# Fitting a two-helix binder to a phasin surface

How does a small protein grip a long helical surface where greasy side chains alternate with bare glycines and polar groups? It has to match the shape while finding partners for any polar atoms it buries. That is the problem posed by our target, a phasin domain-containing protein from Azospirillum. All structures and binding outcomes here are computed, not measured.

Target sequence: MNQFSPKSLETVAAQAKEQYEGLVKAGQEQTVKQFEQTATAAKEQFEKTAAQLLKSYEDLQAAGKANVEALIASSTIAAKGAEDLGREVVAYGQSALDKSITTGKALLTARTLQEVVELQNDFLKSSFDSLLAETSRLQELGTKVTNDALAPLNARVTATVETFSKPIAA

Starting binder: RKKIILKLIKANMEFTKAQLKLMKKVLKELSKETGNPGGKIAAKAVEKGIKKVEKQYKKAMEELLD

Folding the sequences together gives this model.
């Protein structure tokens, strides 16, 4: 037992990053349904990579089971995170739309310029406050997803280096 | 029905879209400044949401105009 396959681990980590970027890109064009579909594709990619590592299992028997489990854990965390991000964006967009519609209805019934100015000022202030809050929340969620999905992979990299940097007694 | 009010309503809908685009930009810049990719990932999710929300806003505007 002398070498775990670091190229397979690096490939999985790179694919995980590509899947996160692909999930975000897909969300730029569509809604929650699109995010859910993209999350399913991310899960499939992680499972495909895990299957490739299982194919190598006999060569890595003393080192290999923990790595496959970490790949599956990372893929599960990534899929859940992609769903959470998609739901948050859609919820914010729907809330912003509702606010805009409510303000629009009030503007249609406004009878004075003072009413229009007050409605518009309230709308702009509320919308800006919501923008700041949601931007912070999305950054926090994106950061948590990234860290959580990479943590099992990073732990396996550390464990693999420690295992294979030691002399092997035959 | 005041034409000016309808123009203001259209501007508010466009303002809401502009806020989503600003959110995307801010998230990208925060990711760049902090070295944390979480903001870039979130910004891409926002970009996808913009297009769906645009469709919903256009439909809502048509309903308000009668």
């Amino acid at each position: 037992m002398n070498q775990f396959s670091p190229k397979s681990l690096e490939t999985v980590a790179a694919q995980a990053k590509e899947q996160y970027e692909g999930l975000v890109k897909a969300g730029q064009e569509q809604t929650v349904k699109q995010f859910e579909q993209t999350a399913t594709a991310a899960k499939e990619q992680f499972e495909k990579t895990a299957a490739q590592l299982l194919k190598s299992y006999e060569d890595l028997q003393a080192a290999g089971k923990a790595n496959v489990e970490a790949l599956i854990a990372s893929s599960t965390i990534a899929a859940k995170g992609a769903e959470d991000l998609g739901r948050e964006v859609v919820a914010y967009g729907q809330s912003a739309l509702d606010k805009s519609i409510t303000t629009g209805k009030a503007l249609l019934t406004a009878r004075t310029l003072q009413e229009v100015v007050e409605l518009q000022n309230d709308f702009l202030k509320s919308s800006f406050d919501s923008l700041l809050a949601e931007t912070s929340r999305l950054q926090e969620l994106g950061t948590k997803v990234t860290n959580d999905a990479l943590a099992p992979l990073n732990a396996r990299v550390t464990a693999t280096v420690e295992t294979f940097s030691k002399p092997i007694a035959a | 029905r005041k034409k000016i009010i309808l123009k203001l309503i259209k501007a508010n809908m466009e303002f809401t879209k502009a806020q989503l685009k600003l959110m995307k930009k801010v998230l990208k810049e925060l990711s760049k400044e902090t070295g944390n990719p979480g903001g870039k990932i979130a910004a891409k999710a926002v970009e996808k949401g913009i297009k769906k929300v645009e469709k919903q806003y256009k439909k809502a505007m048509e309903e308000l105009l009668d």

The binder has 66 residues, forming two helices joined by a loop. Each mutant is made from the best design so far, the incumbent, and compared with it. Mutations carry forward only when a mutant becomes the incumbent.

## Helix 2 and the central patch

Binder K44, in helix 2, has no lasting contact with the target. Is K44→S likely to reinforce the interaction?

Result: No, predicted binding is left as is. Serine makes no steady contact either, which probably explains the indifference.

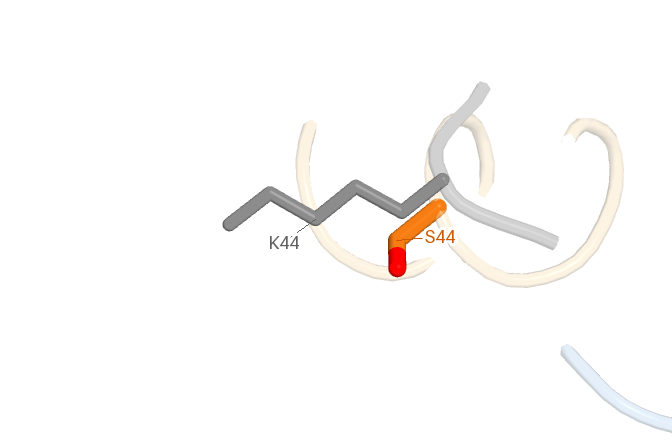
K44→S, with the old binder overlaid on the new pose, the old side chain gray and the new orange; target residues, blue in other close-ups, are too distant to draw. Only one of the repeated predictions is pictured each time, with dashes for its possible hydrogen bonds; only those that persist from model to model count as bonds in the text.

Binder Q19 hydrogen-bonds to the backbone of target S127 and touches L131, while binder L20 rests on target Y92. Binder G39 grazes target Q139, and binder I41 grazes target L85 and T146. Is Q19→L/L20→F/G39→I/I41→M positive, negative or null for affinity?

Result: Positive, by a large predicted margin, and this becomes the incumbent. L19 trades the hydrogen bond for packing against target S127, F128 and L131, and F20 spans target V89, Y92 and G93. I39 meets target Q139, and M41 reaches target A82, L85 and V145. Broader nonpolar coverage plausibly helps, though no single mutation can take the credit.

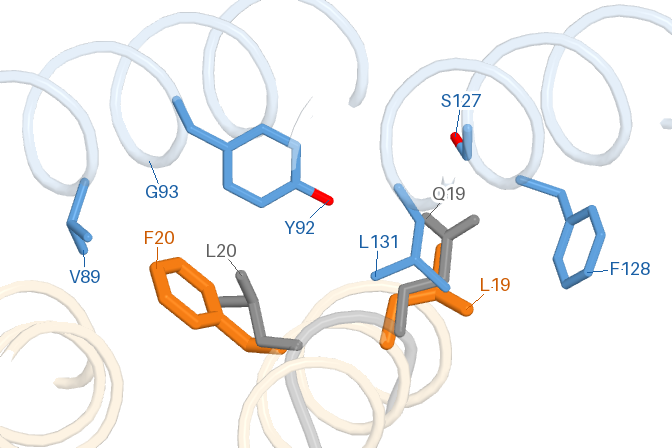
Q19→L/L20→F beside target V89, Y92, G93, S127, F128 and L131.

Binder A45, in helix 2, sits against target L85. Would you regret ordering A45→L?

Result: Probably; predicted binding gets far worse. Leucine finds no steady partner, the binder shifts, and its M23 and L27 lose target T135. The space seems to fit a methyl group but not a large branched side chain.

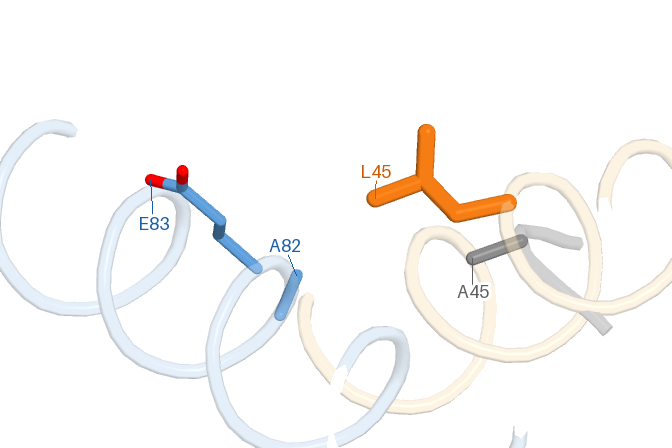
A45→L near target A82 and E83, with the old binder overlaid on the new pose.

Binder L19 touches target S127, F128 and L131, and binder L27 touches target T135 and L138. The loop's N36 hydrogen-bonds to target T146, and helix 2's L64 covers target G104, K105 and L108. In which direction does L19→Y/L27→M/N36→S/L64→E push binding?

Result: Steeply downward, in the prediction. The mutant cannot be placed reliably on the target, so its contacts are unknown. Crowding by tyrosine or a charge in place of leucine could be responsible, but both are guesses.

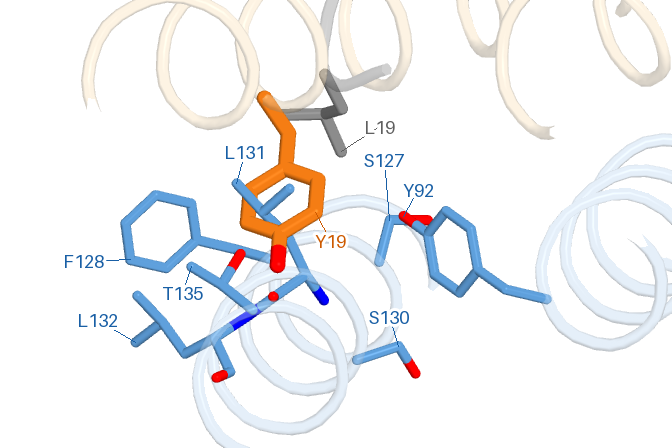
L19→Y overlaid on the earlier pose, among target residues including Y92, S127, F128 and L131.

## Around the turn and along helix 1

Binder G38, near the start of helix 2, hydrogen-bonds through its backbone to target T146. Does G38→L sacrifice binding strength?

Result: Yes, a great deal of predicted strength is sacrificed. Leucine reaches target A78, but binder L19 loses target L131, and binder M23 and V26 lose target T135. Having no side chain, glycine probably allows a close approach on which the distant packing depends.

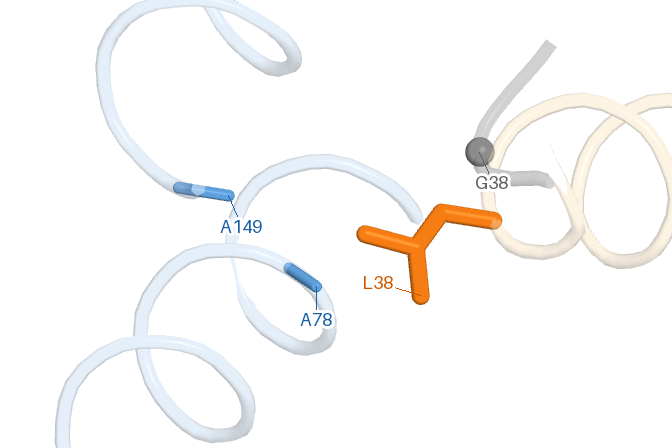
G38→L near target A78 and A149, with the old binder overlaid on the new pose.

Binder A18, in helix 1, has no regular target partner. Claim: A18→G binds better than the incumbent. Agree or disagree?

Result: Disagree; it is predicted to be about equal. Glycine also stays clear of the target. Although glycine generally destabilizes helices and binder L64 loses target G104 and K105, no clear cost appears.

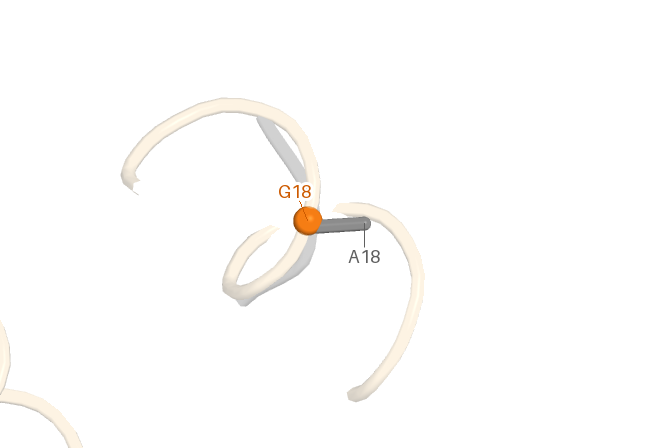
A18→G, with no target residue near enough to draw.

Binder L30, toward the loop end of helix 1, leans on target Q139. Is L30→T likely to reinforce the interaction?

Result: Yes, it is predicted to be reinforced, and T30 joins the incumbent. Threonine hydrogen-bonds to target Q139, and binder M13 gains contact with target S100. A hydroxyl probably suits the glutamine's amide better than a hydrocarbon does.

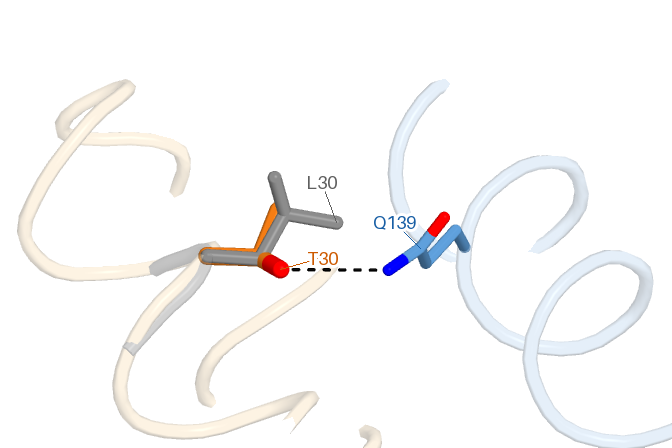
L30→T beside target Q139.

Binder L27 lies against target T135, L138 and Q139. Would you rate L27→Q positive, negative or null for affinity?

Result: Null, according to the prediction. Glutamine keeps only target L138, while binder F15 gains target F123 and binder F20 exchanges target V89 for A96. Gains and losses across the interface may cancel.

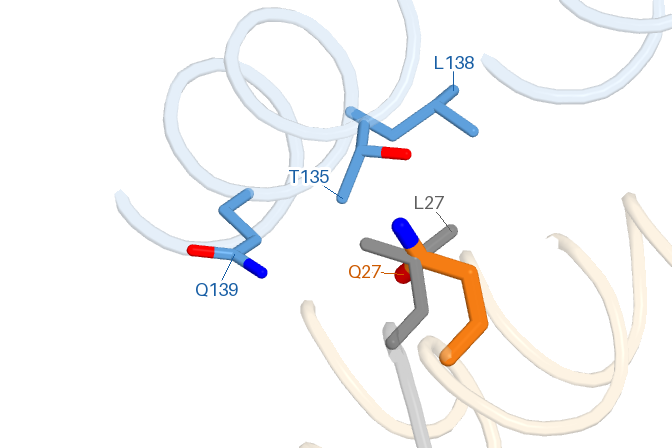
L27→Q beside target T135, L138 and Q139.

Binder L19 covers target S127, F128 and L131. In helix 2, Y57 touches target L97 and hydrogen-bonds to the backbone of target G93 and L97. Would you regret ordering L19→N/Y57→F?

Result: Not really; predicted binding is essentially unchanged. N19 retains target L131, and F57 still rests on target L97 without the hydroxyl. Neither the leucine nor those hydrogen bonds seem indispensable, though one mutation could be masking the other.

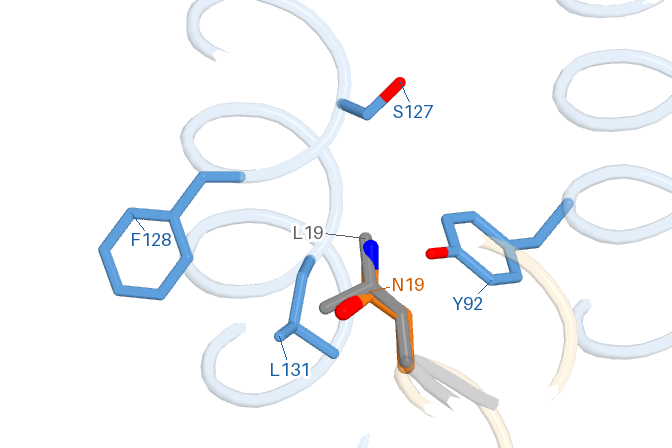
L19→N beside target Y92, S127, F128 and L131.

## The long face of the paired helices

Binder F20 spans target V89, Y92 and G93, and binder M23 touches target Y92, L131, E134 and T135. Binder N36 hydrogen-bonds to target T146, while helix 2's G49 skims target V89. Which way does F20→W/M23→H/N36→G/G49→A push binding?

Result: Sharply downward, as modelled. The binder shifts: W20 loses target G93, H23 loses target T135, and G36 gives up the loop's hydrogen bond, although A49 meets target G86 and V89. Extra bulk, a polar ring in a greasy patch and a released loop could each contribute.

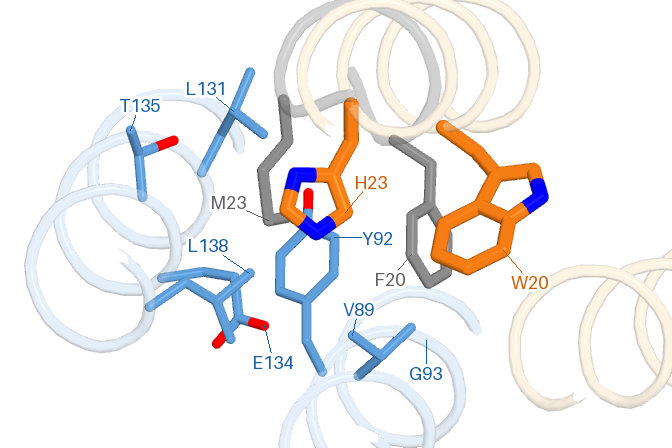
F20→W/M23→H among target residues including V89, Y92, L131, E134 and T135.

Early in helix 1, I5 touches target L107, L108 and V116, binder L6 grazes target L108, and binder L8 meets target L107 and Q120. Binder L19 covers target S127, F128 and L131. Does I5→T/L6→M/L8→F/L19→Q sacrifice binding strength?

Result: Yes, computed strength falls. T5 keeps only target L108, M6 has no steady partner, and F8 lies on target T103, G104 and L107. Q19 regains its hydrogen bond to the target S127 backbone but loses target F128. Thinner hydrophobic packing is a plausible cause, though the blame cannot be divided.

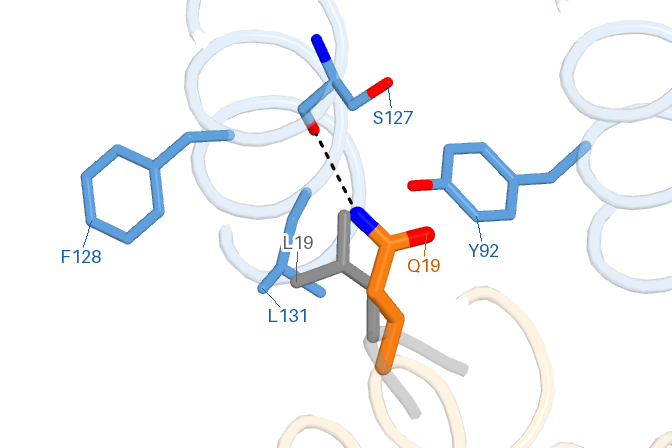
L19→Q beside target Y92, S127, F128 and L131.

Binder N12 hydrogen-bonds to target Q120 and touches F123. Binder L19 and L27 occupy their patches around target F128 and L138, and binder V53 brushes target G93. Claim: N12→D/L19→K/L27→M/V53→A beats the incumbent. Agree or disagree?

Result: Disagree; it is expected to bind worse. D12 preserves asparagine's contacts, but K19 loses target F128, M27 loses target T135, and A53 has no lasting contact. Placing charges beside nonpolar side chains may be costly, since charged groups resist shedding water.

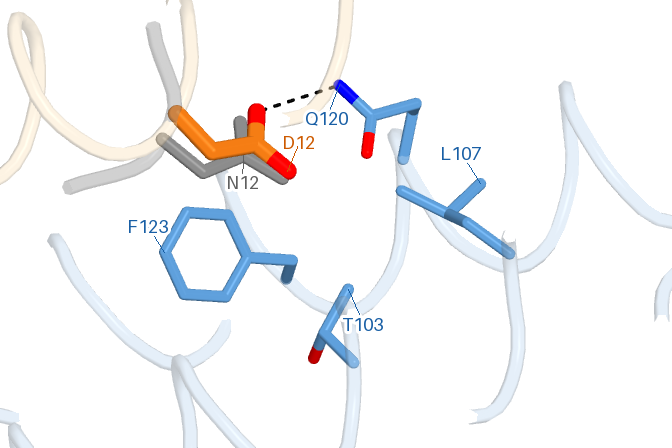
N12→D beside target T103, L107, Q120 and F123.

Binder L6 grazes target L108, and binder L22 touches target L131. In helix 2, the G38 backbone bonds to target T146, and A45 rests on target L85. Is L6→Q/L22→M/G38→L/A45→S likely to reinforce the interaction?

Result: No, it is predicted to be badly undermined. Q6 and M22 have no steady partners, L38 meets target A78 and V145, and S45 only skims target A82, E83 and G86. The binder shifts, and its L19 and M23 lose target L131. G38→L is the leading suspect, given its effect alone.

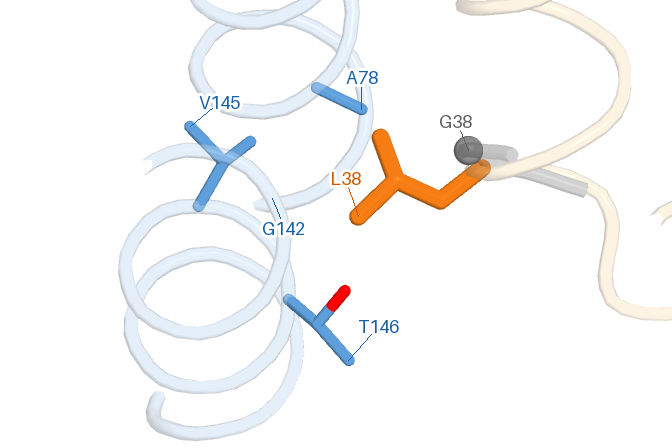
G38→L near target A78, G142, V145 and T146, with the old binder overlaid on the new pose.

## Glancing contacts and polar sites

In the incumbent, I39 of helix 2 only brushes target Q139, G142 and T143. Is I39→T positive, negative or null for affinity?

Result: Strongly negative, in the prediction. Threonine still grazes target Q139 and G142. Elsewhere, binder M13 loses target S100, and binder Y57 loses its bond to target G93. These modest changes do not explain so large a drop.

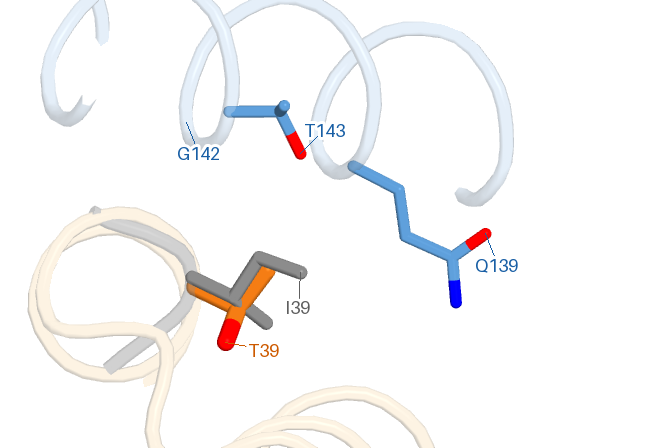
I39→T beside target Q139, G142 and T143.

Binder N12 bonds to target Q120 and touches F123, while binder L27 covers target T135, L138 and Q139. Would you regret ordering N12→Q/L27→E?

Result: Probably; modelled binding gets much worse. The longer Q12 bonds to the backbone of target S100 instead, packing against target T103 and F123, and binder L8 loses target L107 and Q120. E27 keeps only target L138. Since glutamine at 27 is tolerated with that same contact, the likelier causes are the new charge, the redirected hydrogen bond, or both.

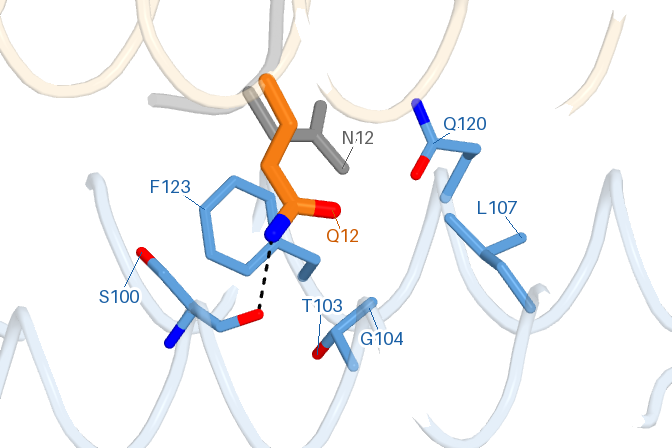
N12→Q among target S100, T103, G104, L107, Q120 and F123.

Binder V53, in helix 2, scarcely reaches target G93. In which direction does V53→M push binding?

Result: Nowhere; predicted binding stays put. Methionine settles against target G93, but binder Y57 loses its hydrogen bond to that residue's backbone, perhaps an even trade.

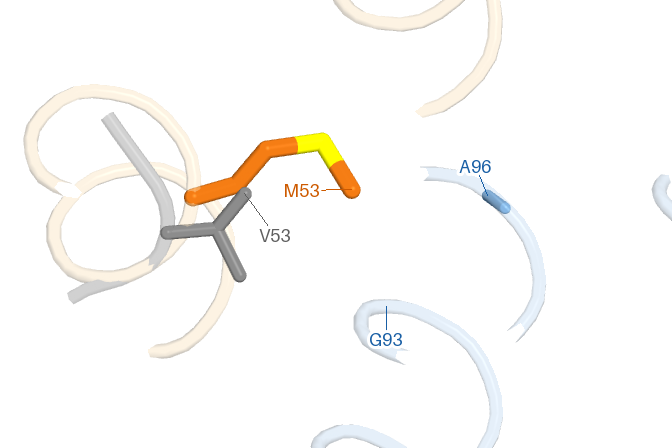
V53→M beside target G93 and A96.

Binder R1, at the chain's tip, has no steady partner, and the loop's N36 touches and hydrogen-bonds to target T146. Does R1→S/N36→D sacrifice binding strength?

Result: No, predicted strength improves, and both mutations join the incumbent. S1 remains unengaged, whereas D36 hydrogen-bonds to both target T143 and T146. A carboxylate is well suited to accepting bonds from neighbouring threonines, which may explain the gain, although neither mutation is tested alone.

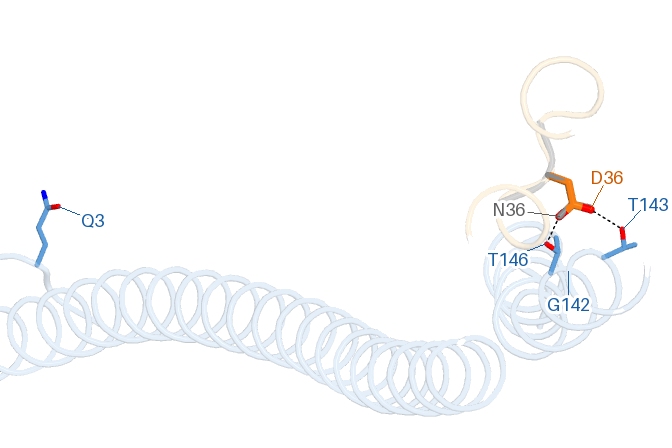
N36→D beside target Q3, G142, T143 and T146.

## The whole interface

The best design carries R1→S/Q19→L/L20→F/L30→T/N36→D/G39→I/I41→M and is predicted to bind far better than the start, with a confidently modelled interface.

Final binder: SKKIILKLIKANMEFTKALFKLMKKVLKETSKETGDPGIKMAAKAVEKGIKKVEKQYKKAMEELLD

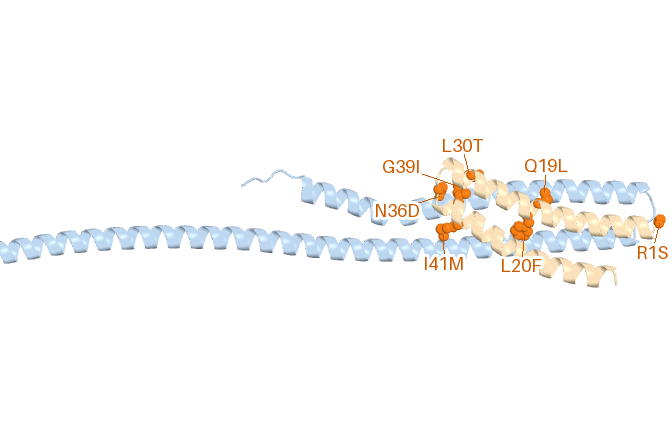
The final complex, with the target pale blue, the binder pale orange and side chains that differ from the start as orange spheres.

What does this target want? The predictions favor a long nonpolar stripe on helix 1. Binder I5, L8 and I9 cover the area around target L107, while binder L19, F20, M23 and L27 cover target V89, Y92, F128, L131 and L138. From helix 2, M41 adds packing around target L85, and Y57, A60 and L64 follow the target from L97 to L108. Neutral amides can be tolerated at binder positions 19 and 27, whereas charges there appear only in losing combinations.

The predictions also favor short polar side chains opposite the target's polar groups: asparagine at binder 12 for target Q120, threonine at binder 30 for target Q139, and aspartate at binder 36 for target T143 and T146.

In helix 2, they favor keeping G38 and A45 small and retaining I39 despite its light contact. Leucine at 38 or 45 and threonine at 39 are the clearest things to avoid, since each alone causes a large predicted loss.